The target was the Cu and Ag efflux protein CusF from Roseobacteraceae.

Target sequence: MKHFVFAAALALAAAPALADGHFADGTITKIDPQWNKLTIDHGPLANLDMPAMRMVFEVSESVAIDDLAEGDRISFAADRVNGKLTVVEMAR

Starting binder, an 84-residue minibinder: DIIEIFEKLAEVVEKAIDALKGNKPYDELADEMVDLYDEILEEKPELDDVYNDFMNVFSMVASGNTEKAIEELQELKEEYLEEQ

The two are predicted to dock like this:
């Protein structure tokens, strides 16, 4: 049981790890559900060494976009999946 | 028409590479990529994979991987713009 308690304490400290750059902040400017695409005006993507800009992302099928609207602020993780920039995790 | 879209995508990525070398703002180039995406969805949505290939190279430039981006751009131009 010590390992789970220790891991939980580290998970609470993981807020700085979100700043480490799997997650970035962004504002959704366009939603294209037919193509599973989001256009996001985002802050820096540290894991990809990308500066703040507006870009089009594929959306992983594991990420639901039905509840999103243009103008929503989100926190998301992006990665390259099969050569495509892809939102692989999302928090609101 | 299709070739024109490919040429526009390649040109934006080439301009992005030049922007890193010459201190040009590439924020406008990112907006051009988004505009080309909107054009593709409106007129030729079957070219989504082509757009994704060029956007991937654009993202390499934005990440500072200019040498890799140059190599990948040449490969895309041979695939989409040249008959081999």
């Amino acid at each position: 049981m010590k390992h789970f308690v220790f891991a939980a304490a580290l998970a609470l400290a993981a807020a700085p790890a979100l700043a480490d750059g799997h997650f970035a902040d962004g504002t959704i400017t366009k939603i294209d559900p037919q193509w599973n695409k989001l256009t996001i005006d985002h802050g820096p993507l540290a894991n990809l060494d990308m500066p703040a800009m507006r870009m089009v992302f594929e959306v992983s099928e594991s990420v639901a976009i039905d509840d999103l609207a243009e103008g929503d602020r989100i926190s998301f993780a992006a990665d390259r999946v099969n050569g495509k920039l892809t939102v692989v995790e999302m928090a609101r | 028409d299709i070739i024109e879209i490919f040429e526009k995508l390649a040109e934006v990525v080439e301009k992005a590479i030049d922007a890193l070398k010459g201190n040009k703002p590439y924020d406008e180039l990112a907006d051009e990529m988004v505009d080309l995406y909107d054009e593709i969805l409106e007129e030729k949505p079957e070219l989504d994979d082509v757009y994704n290939d060029f956007m991937n190279v654009f993202s390499m430039v934005a990440s500072g991987n200019t040498e890799k981006a140059i190599e990948e751009l040449q490969e895309l131009k041979e695939e989409y713009l040249e008959e081999q």

All structures and binding outcomes here were computed predictions, not measurements.

The first candidate, D31E/Y37I/M55V/F58V, had much weaker predicted binding than the starting design, which stayed the reference. In the reference, binder D31 formed a salt bridge with target R54, Y37 lay against target K37 and V56, and binder M55 met the target's own M55. Smaller, branched side chains may have left this surface poorly filled, but the candidate had no reliable pose to inspect.

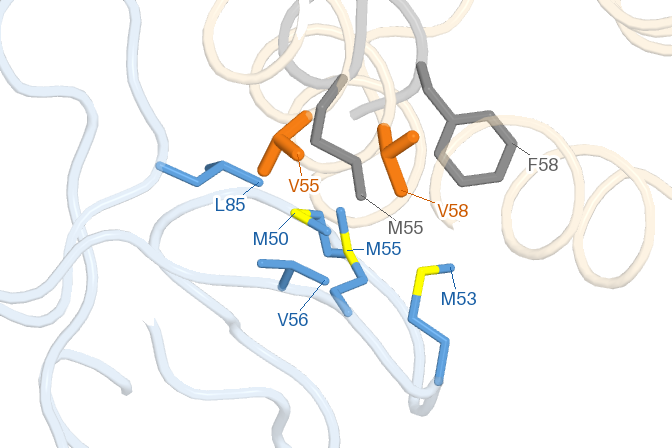
M55V and F58V overlaid on the reference pose near target M53, M55 and V56, with old side chains gray, new ones orange and target residues blue. Here and below, any dashes link polar atoms that lie close in one sampled model; the text counts only contacts that most of the models share.

With F58Y/S63Q, predicted affinity decreased. Binder Y58 rested on target M53 and M55, which phenylalanine had only grazed. Q63 kept serine's hydrogen bond to the target L48 backbone and also reached target M50 and R80. Binder Y26 lost touch with target M53, but the contacts did not clearly explain the decline.

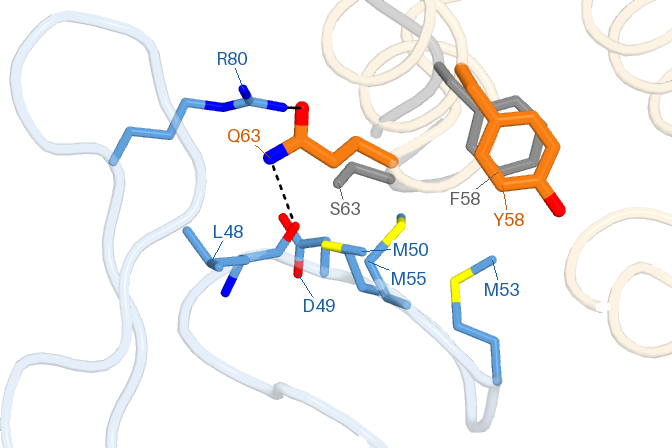
S63Q and F58Y with target L48, M50, M53, M55 and R80.

A30S/D35E was predicted to be neutral and was not kept. In the binder's second helix, S30 retained alanine's contact with target M53 and added a hydrogen bond to the target R54 backbone, while E35 lost a marginal contact with R54. A small polar residue seemed acceptable at position 30.

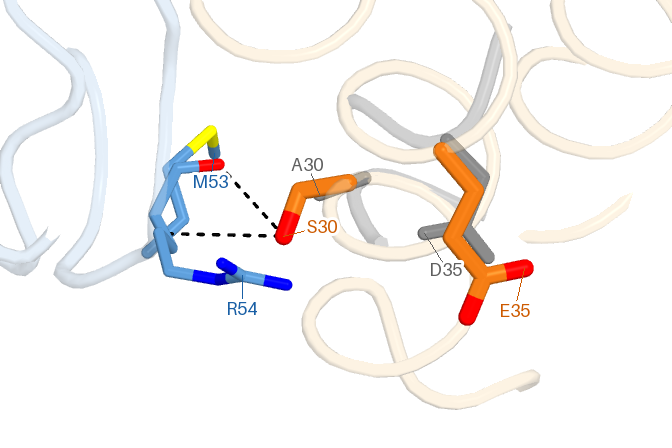
A30S and D35E with target M53 and R54.

Y26A/D38I/P45F/F58Y made the modelled interaction far weaker, leaving no dependable pose. It removed the binder ring that covered target P51 and M53, the acid that paired with target K30, and the loop proline that sat against target W35. Any of these losses, or the change at 58, could have been responsible.

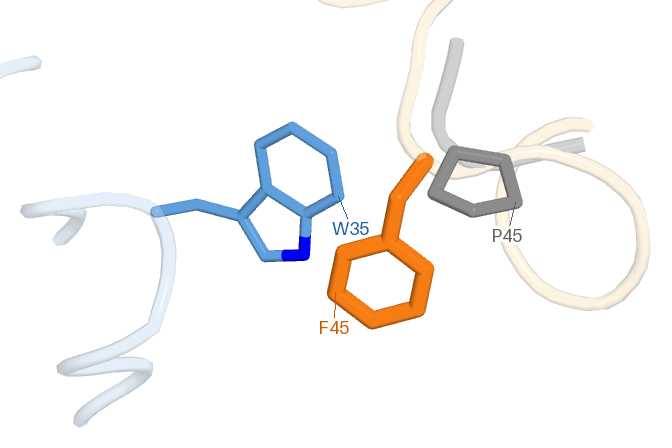
P45F overlaid on the reference pose beside target W35.

Predicted binding was essentially unchanged by L36I/E82G, and the reference stood. Neither binder position contacted the target consistently, before or after. Binder Y26 slipped away from target P51 and M53, which suggested that its ring contacts were dispensable.

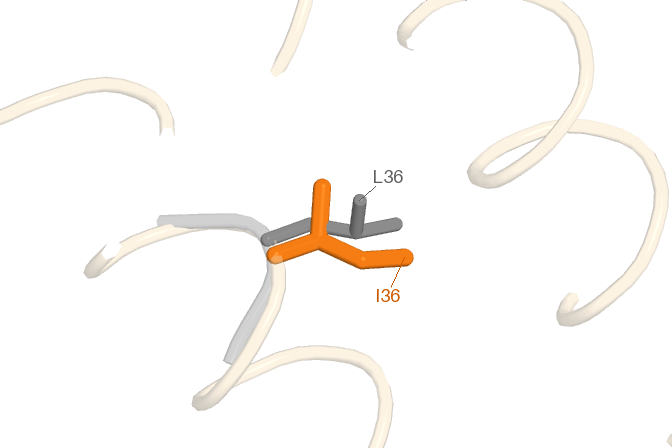
L36I, with no target residue near enough to be drawn.

For P45M/Y51N/N52S/N56V, predicted affinity fell sharply, and no pose could be trusted. In the reference, binder P45 met target W35, while in the third helix Y51 lay on target V56, and N52 and N56 hydrogen-bonded to target K37 and R80, respectively. Losing hydrophobic cover and hydrogen bonds together may have been too costly.

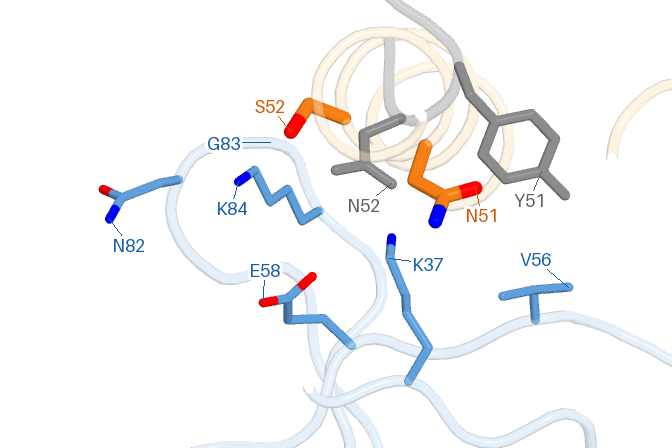
N52S and Y51N overlaid on the reference pose near target K37, V56 and K84.

L41T/D48E was predicted to be beneficial and became the reference. Binder T41 still touched target W35 but no longer pressed a hydrophobic side chain against the acidic target D32, which binder Y37 now reached with a hydrogen bond. E48 kept aspartate's salt bridge with target K37, and its longer chain also lay along that lysine. Either substitution could have improved the fit to this charged patch.

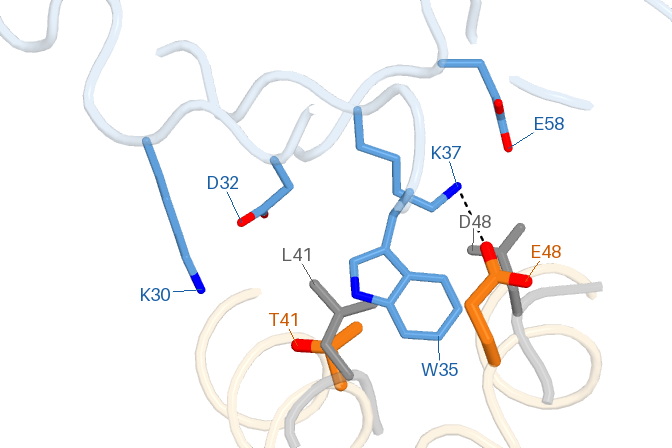
D48E and L41T with target K30, D32, W35, K37 and E58.

The modelled interaction became much weaker with D38K/N56G. Binder D38 had paired with target K30, and N56 had contacted target R80 and G83. The binder now adopted another pose, with K38 paired with target D49 and G56 making no lasting contact. Reversing the charge opposite K30 plausibly disfavored the original pose, although glycine could also have destabilized the third helix.

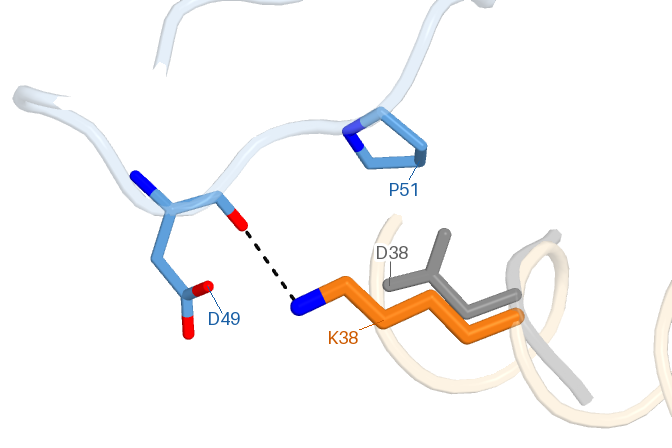
D38K with target D49 and P51, with the old binder overlaid on the new pose.

Predicted affinity increased with E32Q/Y37H/N52D/N56V, and all four substitutions were carried forward. Binder D52 formed salt bridges with target K37 and K84, where asparagine had offered a hydrogen bond and packing. An acid between these lysines probably helped, despite the nearby target E58. Binder V56 gave up the hydrogen bond to target R80 and settled against target G83 and K84. H37 kept only tyrosine's contact with target V56, Q32 stayed off the interface, and T41 gained a hydrogen bond to target K30. N56V had also appeared in an earlier, much poorer candidate, so its own contribution was uncertain.

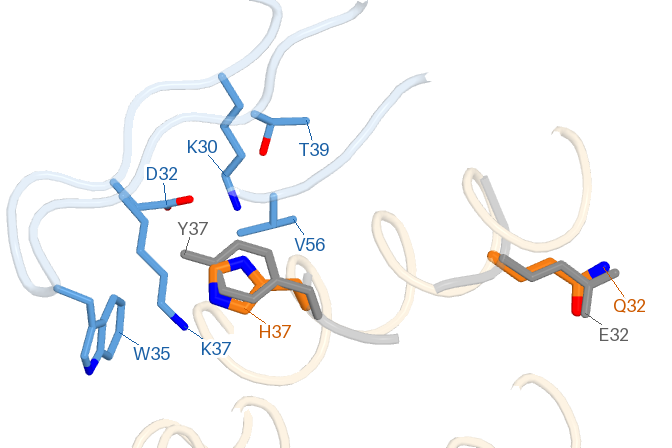
Y37H and E32Q with target K30, D32, K37 and V56.

E48R/D52E was predicted to be deleterious. Binder R48 hydrogen-bonded to the target W35 backbone but placed a positive charge beside target K37, where glutamate had made a salt bridge. E52 still paired with K37 but lost target K84, and binder Y51 came off target V56. Poorer charge matching around the lysines was a likely cause.

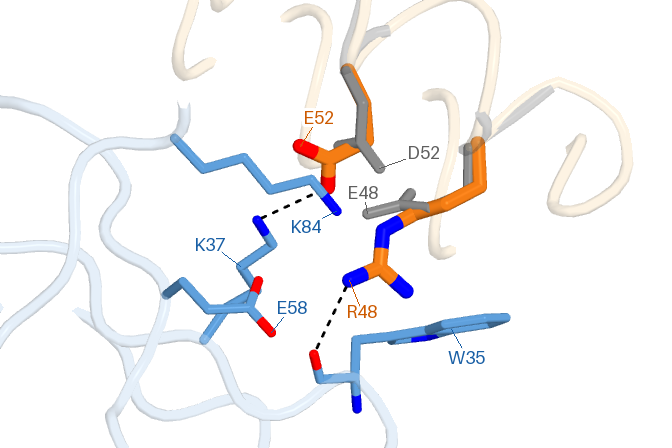
D52E and E48R with target W35, K37, E58 and K84, with the old binder overlaid on the new pose.

D31N/M55H left predicted affinity about the same and was not adopted. Binder N31 held target R54 through a hydrogen bond instead of a salt bridge. H55 traded contact with target M55 for target V56 and L85, including a hydrogen bond to the V56 backbone. The new contacts may have offset the lost ones.

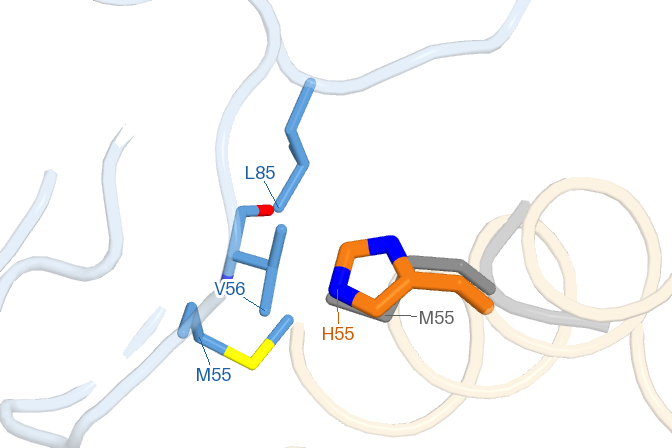
M55H with target M55, V56 and L85.

Predicted binding was far weaker for D38A/E48R/D52R/S63T. The binder lost the acids that had faced target K30, K37 and K84 and moved to a different pose, in which both new arginines paired with target D49. T63 kept neither of serine's hydrogen bonds, to target R80 and the L48 backbone. The target's lysines had probably repelled the arginines.

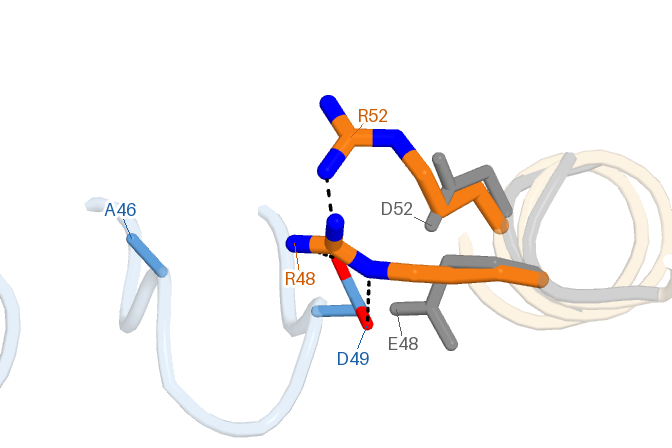
D52R and E48R with target A46 and D49, with the old binder overlaid on the new pose.

Y26I/A30L/D31W/Y51L was predicted to be strongly deleterious and gave no credible pose. In the reference, binder Y26 and A30 lay against target M53, D31 paired with target R54, and Y51 covered target V56. Bulky residues at 30 and 31 may have crowded the target strand, though the lost rings could also have mattered.

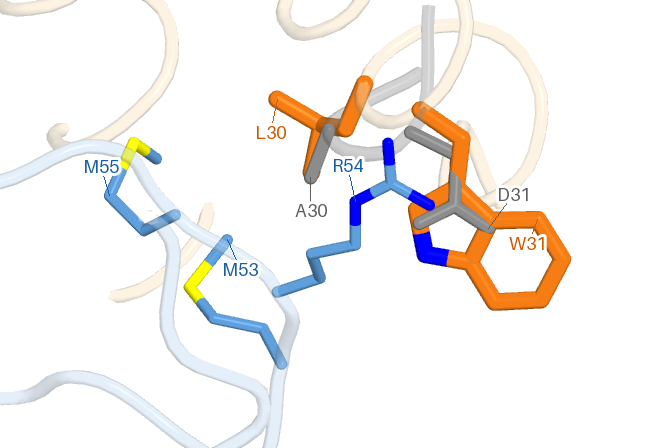
A30L and D31W with target M53, R54 and M55.

With E48Q/M55N/S59D/K68E, the modelled interaction barely changed, so the reference was retained. Binder Q48 exchanged the salt bridge with target K37 for a hydrogen bond, while D59 turned serine's hydrogen bonding to target R80 into a salt bridge. N55 left target M55 to bond with the target V56 backbone, and position 68 remained out of contact. Gains and losses may have cancelled.

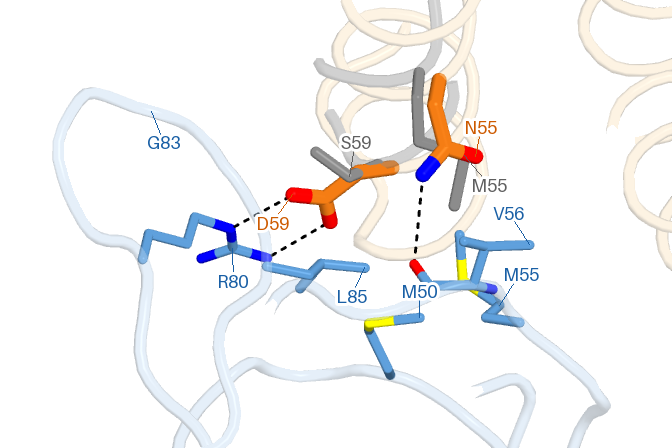
S59D and M55N with target M55, V56, R80 and L85.

V13T/Y26I strengthened the modelled interaction and became the reference. Binder position 13, in the first helix, had no stable target contact in either form. In the loop, I26 kept tyrosine's contact with target M53 and gave up target P51. A compact aliphatic group might suit methionine, but the contacts did not account for the gain, and an indirect effect of T13 remained possible.

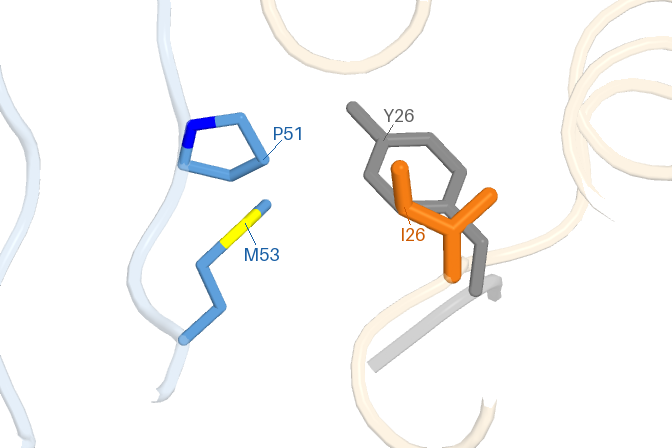
Y26I with target P51 and M53.

D38E/T41E/Y51K/F58M brought a large decrease in predicted affinity, with no reliable pose. Binder D38 and T41 had both engaged target K30, while Y51 and F58 had covered target V56 and M55, respectively. Longer acids may have fitted poorly around K30, and lysine at 51 would have put a charge on a hydrophobic spot.

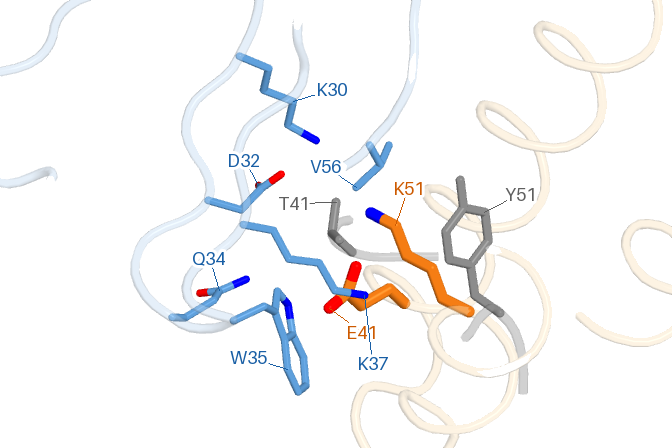
T41E and Y51K overlaid on the reference pose near target K30, D32, K37 and V56.

The best design overall carried V13T/Y26I/E32Q/Y37H/L41T/D48E/N52D/N56V. Its predicted binding was much stronger than that of the starting design, and its interface was modelled with confidence.

Final binder: DIIEIFEKLAEVTEKAIDALKGNKPIDELADQMVDLHDEITEEKPELEDVYDDFMVVFSMVASGNTEKAIEELQELKEEYLEEQ

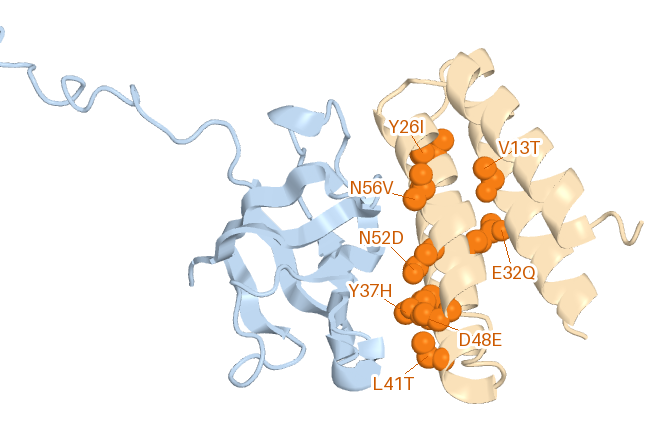
The final complex, with the target pale blue, the binder pale orange and side chains that differ from the start as orange spheres.

Taken together, the predictions favored a binder that covered the target's hydrophobic strand residues and met the surrounding basic residues with acids or polar groups. Binder I26, a small residue at 30, and A62 lay on target M53. Binder V34, M55 and F58 covered target M55, although histidine or asparagine was tolerated at binder 55. H37 and Y51 covered target V56, P45 met target W35, and binder V56 rested on target G83 and K84.

Around this core, the favored pairings were binder D38 and T41 with target K30, E48 with target K37, and D52 with target K37 and K84. Binder D31 and D35 paired with target R54, and serines at 59 and 63 bonded to target R80. Amides appeared acceptable at 31 and 48, as did aspartate at 59.

The predictions disfavored positive charge at binder 38, 48 and 52, and bulk at 30 and 31. Every candidate that replaced binder D38, P45, Y51, F58 or S63 also had weaker predicted binding. These substitutions always came with others, so the results favored keeping those residues without proving any one of them essential.